# Mutating a nanobody against a YARHG domain

A glutamate on a helix of the target, a YARHG domain-containing protein from Hyphomicrobiales, meets all three CDR loops of the starting nanobody. Every structure here is predicted, and every binding verdict is computed from those structures rather than measured.

Target sequence: MTVFRILSASIAAAVTATSLLAAPAALAQDYWSQSCGDLWYRRNAIYAANGYCFKTERALRVFGNNGCRFYVEADVPMSRAERAEIDIIRSVEARKGC

Starting binder: QVQLVESGGGLVQPGGSLRLSCAASGFTISDHLVSWVRQAPGEGFEWVSSIFSDGIVNDGDSAKGRFTTSRDDAKNTLYLQMSNLQPEDTGVYYCATPDERTDDGEFTSWGQGTQVTVSS

Predicted complex (target, then binder):
């Protein structure tokens, strides 16, 4: 009768599942926790990067219009992701009373 | 009632000069940002320049080195001095103000425009 000794290896609980389920809110950069000024800046930085020509004193002081090409907001070329980010930020600004 | 009235347009030869005026009434021009904007026939608007409430001027690419924006607060009047005019400068020139309380998107007051034509 040959008795095999079983050496118990330590249980390494490998969490192979990437925790992406909460990531959409975190990847949305937690806009709710940001100030009205930061939200305004983030939204308008997307317009500035895509060549929007600003009209208000506040936007012109912060971003300028050097090299701008699109005078009408609807004409500004944007990716679907950029447009979605703008829409989220506007919704948060509205709910925060900005 | 806010009003803006442009004047001083006309026909000039290439290389010529014009001085446009924008007379404001119903508000103090130095309390607001005011912009020069132009539209060539069949084209969209192009930003030319803006003068800030504190008198700082931002110029568009078309204005740099050729156009000077200024303001006479006593006359409540904005000016655009244009030099070295070229056929590409042909269009209707407007002065306009935004509503600073709203999101950046549109001017709330416009002048009727003044025609500038550069041709030989």
């Amino acid at each position: 009768m040959t008795v095999f000794r079983i050496l118990s290896a330590s249980i390494a609980a490998a969490v192979t599942a990437t925790s992406l389920l909460a990531a959409p809110a975190a990847l949305a950069q937690d806009y709710w926790s940001q100030s009205c000024g930061d939200l305004w800046y983030r939204r308008n930085a997307i317009y500035a990067a895509n060549g929007y020509c600003f009209k208000t004193e506040r936007a012109l002081r912060v971003f300028g219009n050097n090299g701008c090409r699109f005078y009408v907001e609807a004409d500004v070329p944007m990716s679907r992701a950029e447009r979605a980010e703008i829409d989220i930020i506007r919704s948060v600004e509205a709910r925060k009373g900005c | 009632q806010v009003q803006l009235v442009e004047s001083g347009g006309g026909l000039v030869q290439p290389g010529g000069s014009l001085r446009l005026s924008c007379a404001a009434s119903g508000f103090t021009i130095s309390d607001h940002l005011v912009s020069w904007v132009r539209q060539a026939p069949g084209e969209g608007f192009e930003w030319v320049s803006s003068i800030f409430s504190d008198g700082i001027v931002n110029d568009g690419d078309s204005a740099k080195g050729r156009f000077t924006t200024s303001r006479d607060d006593a006359k409540n009047t904005l000016y655009l001095q244009m030099s070295n005019l070229q056929p590409e400068d042909t269009g209707v020139y407007y002065c306009a103000t935004p509503d600073e309380r709203t999101d950046d998107g549109e001017f709330t007051s416009w002048g009727q425009g003044t025609q500038v034509t550069v041709s030989s």

Numbering runs sequentially along each chain, not by an antibody scheme. The glutamate is the target's Glu57, with Lys55, Thr56, Leu60 and Arg61 nearby. Each variant is built on the template, the best design so far, and compared with it.

## F52W and D54W

Problem: What's the binding verdict on F52W with D54W?

Solution: Unfavorable: far weaker predicted binding. In CDR2, Phe52 rests on target Glu57, Leu60 and Arg61, while Asp54 forms a salt bridge with that arginine. The variant cannot be placed reliably, perhaps because the tryptophans crowd this helix and remove the charge pairing.

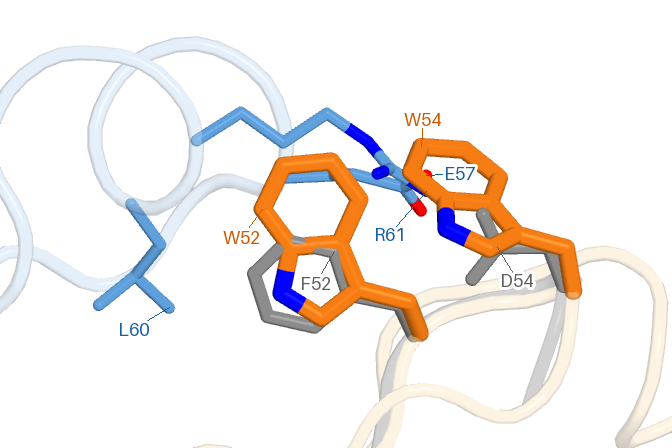
F52W and D54W overlaid on the template's pose, with old side chains gray, new ones orange, and target Glu57, Leu60 and Arg61 blue. Here and below, any dashes link polar atoms that lie close in one sampled model; a bond that most other predictions lack is treated as absent in the text.

## E100D and D103S

Problem: Does the variant with E100D and D103S gain or lose affinity?

Solution: It loses predicted affinity. In CDR3, Glu100 hydrogen-bonds to the backbone of target Glu57, and Asp103 pairs with target Arg43 and Arg90. The new pose is uncertain, but aspartate may fall short of that backbone, and serine cannot form salt bridges.

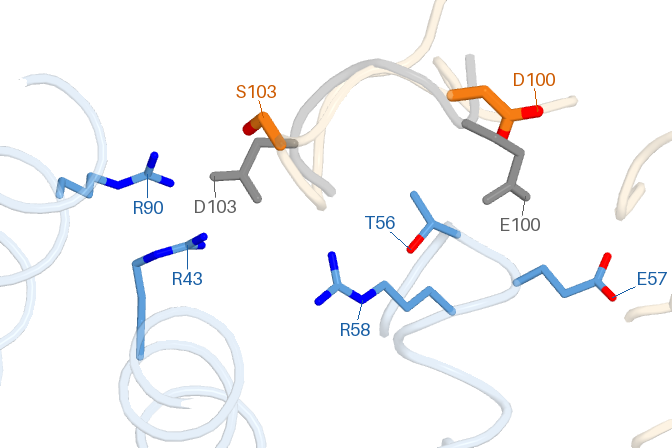
E100D and D103S with target Arg43, Thr56, Glu57 and Arg90.

## F52K and G105N

Problem: Would F52K with G105N help or hurt the interaction?

Solution: Hurt, and badly, in the prediction. Lysine puts a positive charge where binder Phe52 meets target Leu60 and Arg61, a plausible mismatch. Gly105 in CDR3 only grazes target Tyr52 and Lys55, and without a dependable pose, the asparagine's role is unknown.

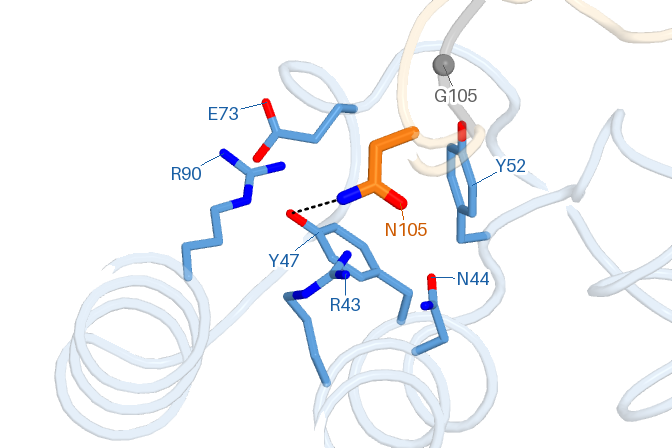
G105N with target Arg43, Asn44, Tyr52 and Glu73.

## F52L and G105A

Problem: Is F52L with G105A likely to make the binder stickier?

Solution: No, it is predicted to be less sticky. Leucine keeps binder position 52 hydrophobic but gives up the ring, while alanine adds a methyl group and restricts the CDR3 backbone. No clear binding arrangement emerges, so contacts cannot show which mutation matters.

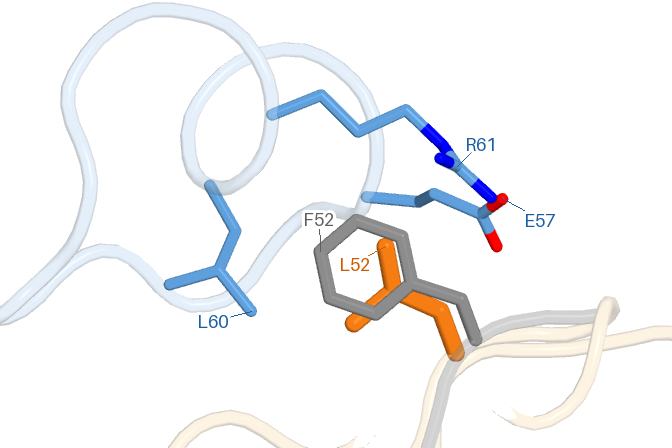
F52L with target Glu57, Leu60 and Arg61.

## P98Y and G105Q

Problem: Is P98Y with G105Q best labelled gain, loss or neutral for binding?

Solution: A predicted gain, and both mutations enter the template. In CDR3, Pro98 lies against target Lys55 and Thr56; its replacement keeps the Lys55 contact and hydrogen-bonds to target Tyr71. Binder Gln105 settles against target Tyr52, which glycine hardly reaches, and framework Phe45 picks up target Val72. The longer reach of either new side chain could explain the improvement.

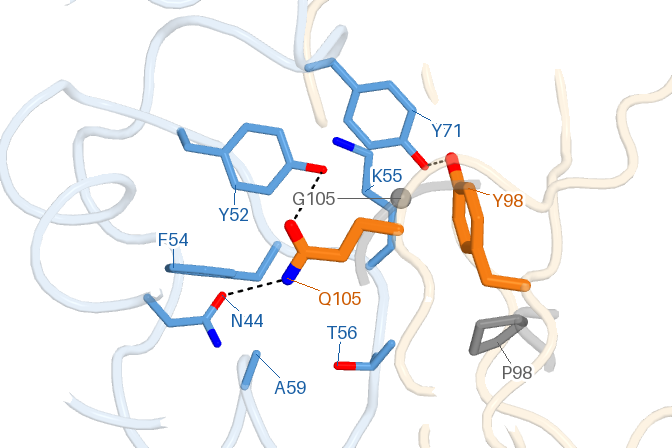
P98Y and G105Q with target Tyr52, Lys55, Thr56 and Tyr71.

## L33H and F52Y

Problem: Would L33H with F52Y be a gain or a loss for binding?

Solution: A large computed loss. Leu33 in CDR1 and Phe52 in CDR2 both cover target Glu57 and Leu60. The variant's placement is unresolved, though its added polar groups may be poorly suited to the surface around that leucine.

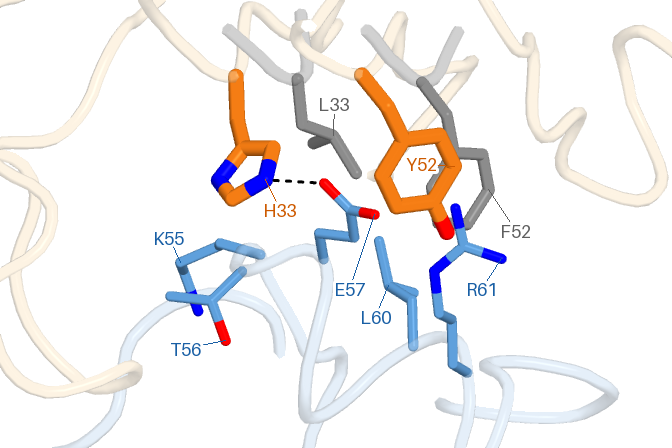
L33H and F52Y with target Lys55, Glu57, Leu60 and Arg61.

## S53R and Y98W

Problem: What's the binding verdict on S53R with Y98W?

Solution: Unfavorable: modelled binding is much weaker, with no trustworthy pose. Ser53 in CDR2 hydrogen-bonds to target Glu57 through both backbone and side chain, and arginine may be too bulky there despite its complementary charge. Tryptophan also lacks the hydroxyl of binder Tyr98, which bonds to target Tyr71.

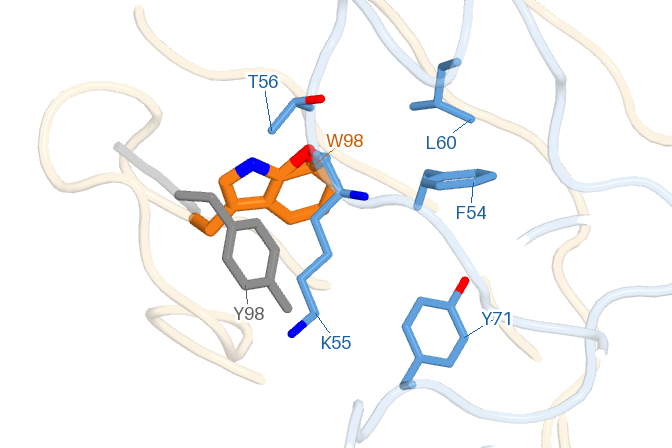
Y98W with target Lys55, Thr56 and Tyr71.

## S35V and D103Q

Problem: Does the variant with S35V and D103Q gain or lose affinity?

Solution: It is predicted to lose a great deal. Ser35 in CDR1 just brushes target Tyr71, while binder Asp103 forms a salt bridge with target Arg43. Neutral glutamine forfeits that pairing, a possible cause, although the new complex is too uncertain to clear valine of blame.

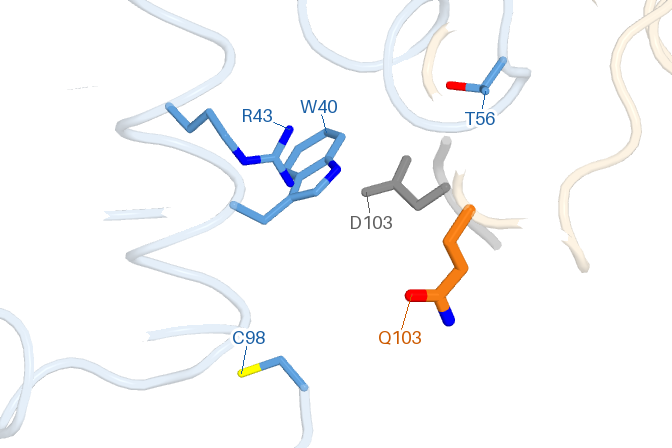
D103Q overlaid on the template's pose, with target Trp40, Arg43 and Thr56.

## S35I and D59Y

Problem: Would S35I with D59Y help or hurt the interaction?

Solution: Hurt, by a wide computed margin. Binder Ser35 and CDR2's Asp59 make only glancing contact with target Tyr71 and Asn66, respectively. Both replacements are larger and less polar, and the variant finds no convincing pose. Such faint original contacts do not explain the loss.

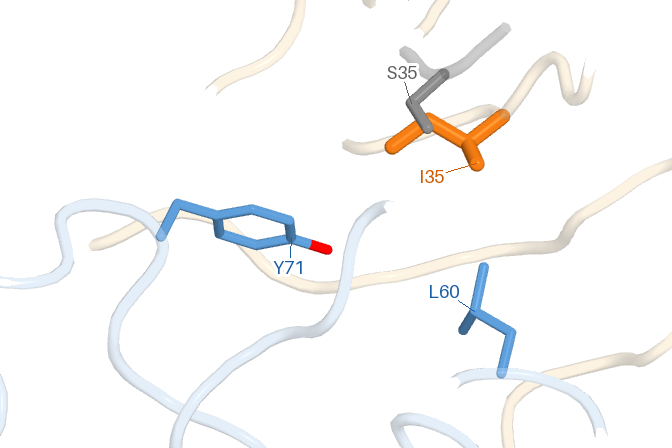
S35I with target Leu60 and Tyr71.

## Y98F and Q105W

Problem: Is Y98F with Q105W likely to make the binder stickier?

Solution: No, a less sticky binder is expected. Lacking the hydroxyl, binder Phe98 loses the hydrogen bond to target Tyr71, and it only skims target Lys55. Binder Trp105 gives up glutamine's packing against target Tyr52 and finds no lasting partner. In the framework, Phe45 leaves target Val72 and Trp47 leaves target Cys68 and Tyr71. New contacts from binder Trp47 and Asp61 to target Asn66 apparently do not compensate.

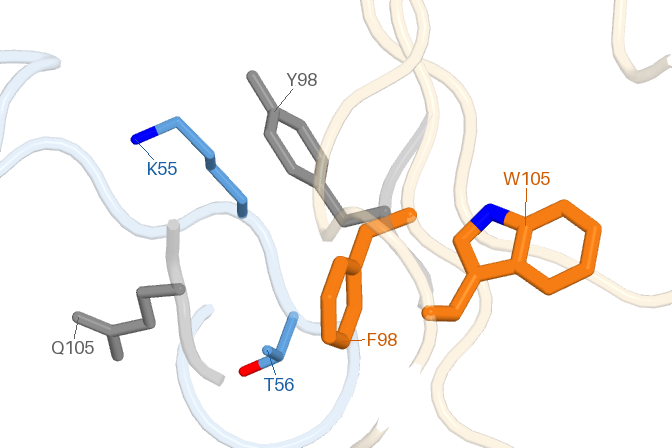
Y98F and Q105W with target Lys55 and Thr56, the template overlaid on the variant's pose.

## S35L and D103N

Problem: Does S35L with D103N count as gain, loss or neutral for binding?

Solution: Loss, predicted to be large, and the pose is in doubt. Asparagine keeps the shape of binder Asp103 but not the charge that attracts target Arg43. Leucine also enlarges binder position 35, near target Tyr71, so lost charge, crowding or both could be responsible.

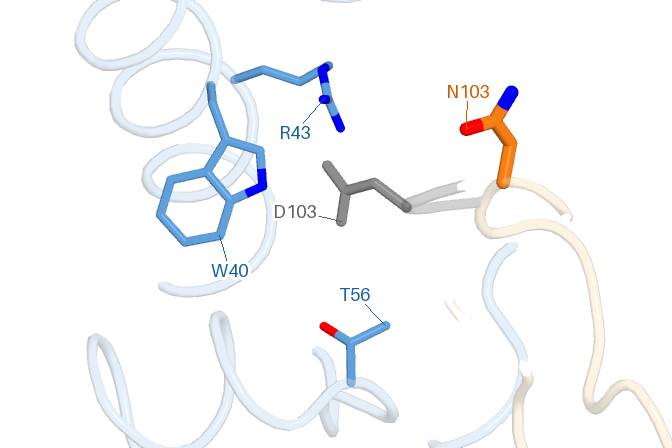
D103N overlaid on the template's pose, with target Trp40, Arg43 and Thr56.

## S53Y and E100Q

Problem: Would S53Y with E100Q be a gain or a loss for binding?

Solution: A heavy predicted loss. Binder Ser53 and Glu100 both hydrogen-bond to target Glu57. Glutamine should ease the repulsion between the two glutamates, but a tyrosine ring may not fit where serine sits. With no reliable model of the complex, that remains an inference.

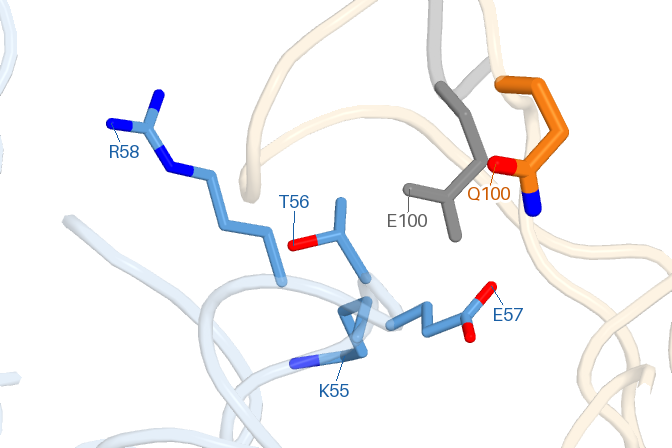
E100Q with target Lys55, Thr56, Glu57 and Arg58.

## F52Y and Q105F

Problem: What's the binding verdict on F52Y with Q105F?

Solution: Unfavorable: far weaker computed binding, without a settled pose. The added hydroxyl at binder position 52 may again be unwelcome near target Leu60. Phenylalanine also replaces the flexible, polar Gln105 of the binder with a rigid ring, which may fit less well against target Tyr52.

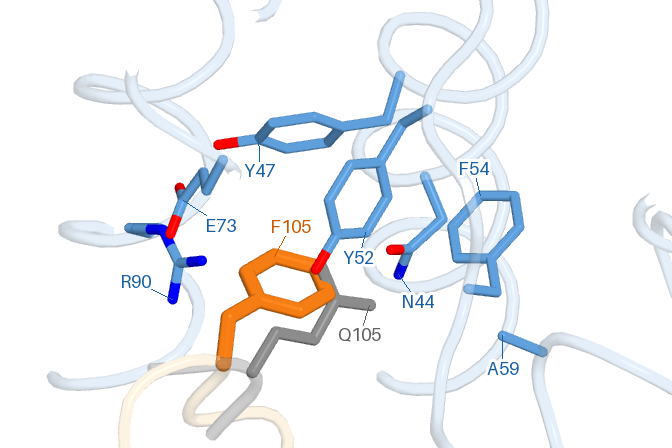
Q105F with target Asn44, Tyr47, Tyr52 and Phe54.

## F52L and F107K

Problem: Does the variant with F52L and F107K gain or lose affinity?

Solution: It gains substantially in predicted affinity, and both mutations join the template. Binder Leu52 covers target Glu57, Leu60 and Arg61 as phenylalanine does, while CDR3 position 107 has no consistent target contact before or after. Elsewhere, binder Asp104 gains packing against target Tyr52 and binder Gln105 a hydrogen bond to target Arg43, although binder Glu100 lets go of target Thr56 and the Glu57 backbone.

Lysine may act indirectly, by changing how CDR3 sits. Since F52L fares worse alongside G105A on the starting design, leucine alone cannot take the credit.

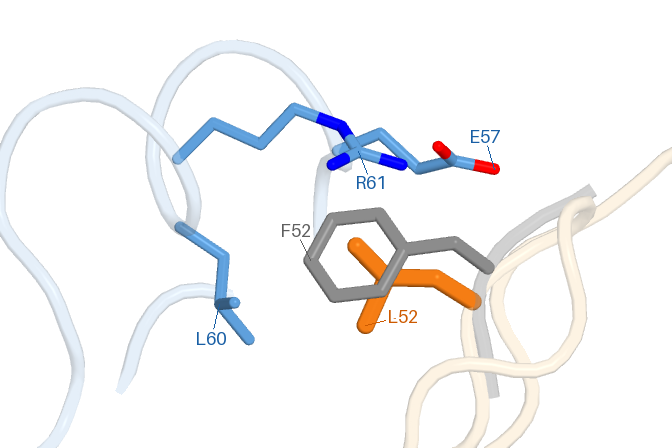
F52L beside target Glu57, Leu60 and Arg61.

## L52I and Y98R

Problem: Would L52I with Y98R help or hurt the interaction?

Solution: Hurt, severely, as modelled. Binder Ile52 keeps target Glu57 but loses Leu60 and Arg61, perhaps because it branches closer to the backbone. In this template, Tyr98 lies on target Lys55 and Thr56 and bonds to the Glu57 backbone; arginine makes only faint contact, possibly repelled by the lysine. Binder Asp104 also loses its hydrogen bonds to target Tyr52, and new packing elsewhere, including binder Asn58 on target Leu60, seems insufficient to compensate.

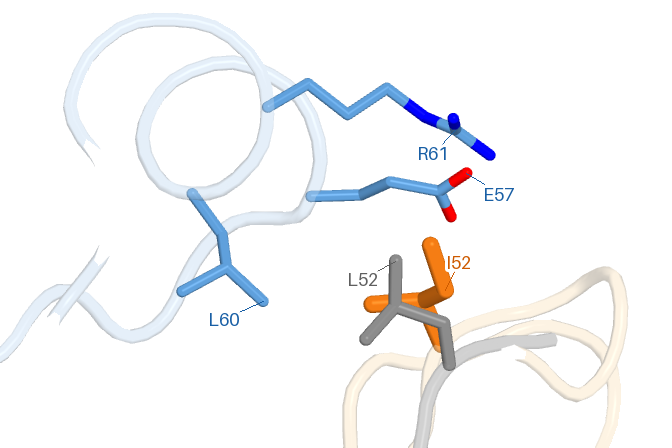
L52I with target Glu57, Leu60 and Arg61.

## L52F and D54T

Problem: Is L52F with D54T likely to make the binder stickier?

Solution: No, it is computed to be less sticky. Binder Phe52 touches the same target residues as leucine, but binder Thr54 scarcely reaches target Arg61, aspartate's salt-bridge partner. The missing charge is a plausible cause, though it is not isolated, and binder Asp104 also stops packing against target Tyr52.

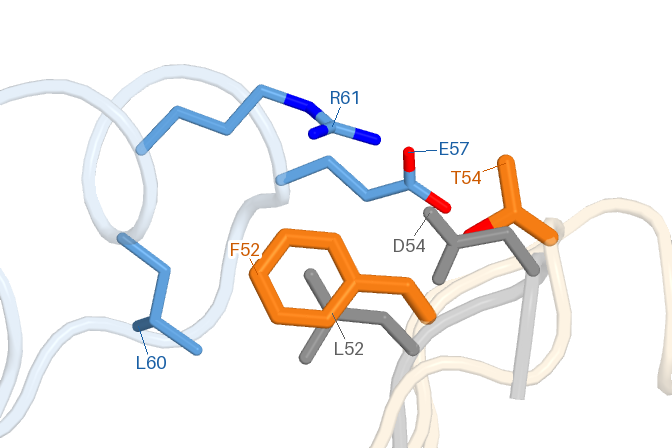
L52F and D54T with target Glu57, Leu60 and Arg61.

## L33S and Y98P

Problem: Which binding label fits L33S with Y98P: gain, loss or neutral?

Solution: Gain, in the prediction, and both mutations are kept. Binder Leu33 leans on target Lys55, Glu57 and Leu60; serine retains the Glu57 contact and hydrogen-bonds to the Lys55 backbone. The restored binder Pro98 still covers target Lys55 and Thr56. Tyrosine's bond to the target Glu57 backbone disappears, but binder Glu100 regains its own, along with packing on target Thr56. The smaller side chains may together give the loops better access to this stretch of backbone.

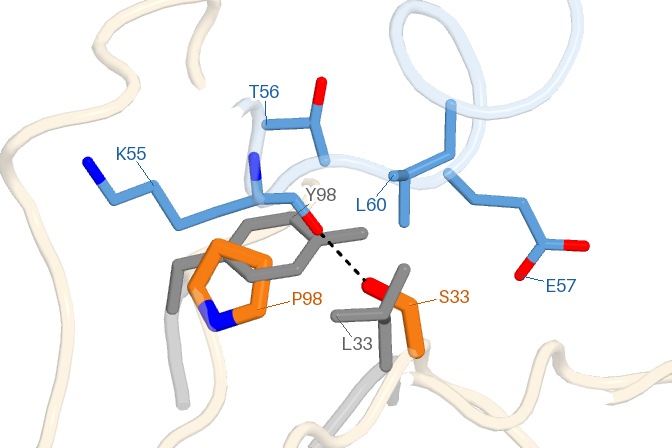
L33S and Y98P with target Lys55, Thr56, Glu57 and Leu60.

## The design with L33S, F52L, G105Q and F107K

The best design overall carries these four mutations. It is predicted to bind far better than the starting nanobody, and its interface is modelled with confidence.

Final binder: QVQLVESGGGLVQPGGSLRLSCAASGFTISDHSVSWVRQAPGEGFEWVSSILSDGIVNDGDSAKGRFTTSRDDAKNTLYLQMSNLQPEDTGVYYCATPDERTDDQEKTSWGQGTQVTVSS

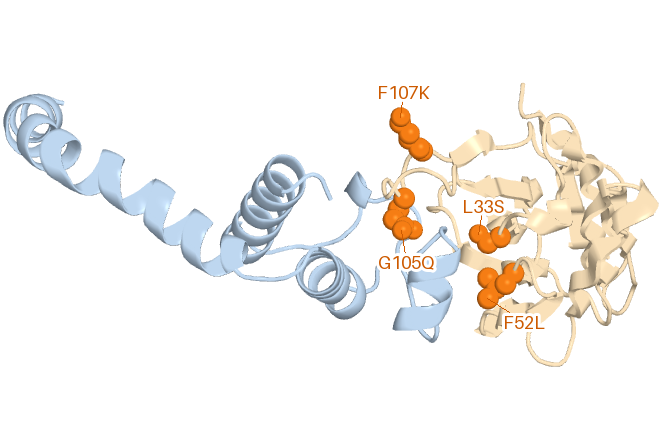
The whole final complex, target pale blue and binder pale orange, with side chains that differ from the start as orange spheres.

What does this target want from a binder? Around target Glu57, Leu60 and Arg61, the predictions favor a CDR2 with hydrophobic leucine at 52, a small hydrogen-bonding serine at 53 and an acid at 54 for the arginine. Along target Lys55 to Glu57, they favor compact binder residues, Ser33 and Pro98, with Glu100 reaching the target's backbone.

Further along CDR3, the favored side chains are polar or charged. Binder Asp103 pairs with target Arg43 and bonds to Trp40. Binder Gln105 lies against target Tyr52 and Phe54 while bonding to the Lys55 and Thr56 backbone, and binder Glu106 forms a salt bridge with target Lys55. Any benefit from binder Lys107 appears indirect. The framework supplies a hydrophobic face, with Val37, Phe45, Trp47 and Trp110 covering the target loop around Tyr71 and Val72.

The predictions disfavor variants with bulk at binder positions 35 or 53, a neutral residue at 54 or 103, an aromatic ring at 105, or tyrosine, tryptophan, lysine or isoleucine at 52. Because every mutation comes with a partner, these preferences are inferred from combinations and may shift with the template.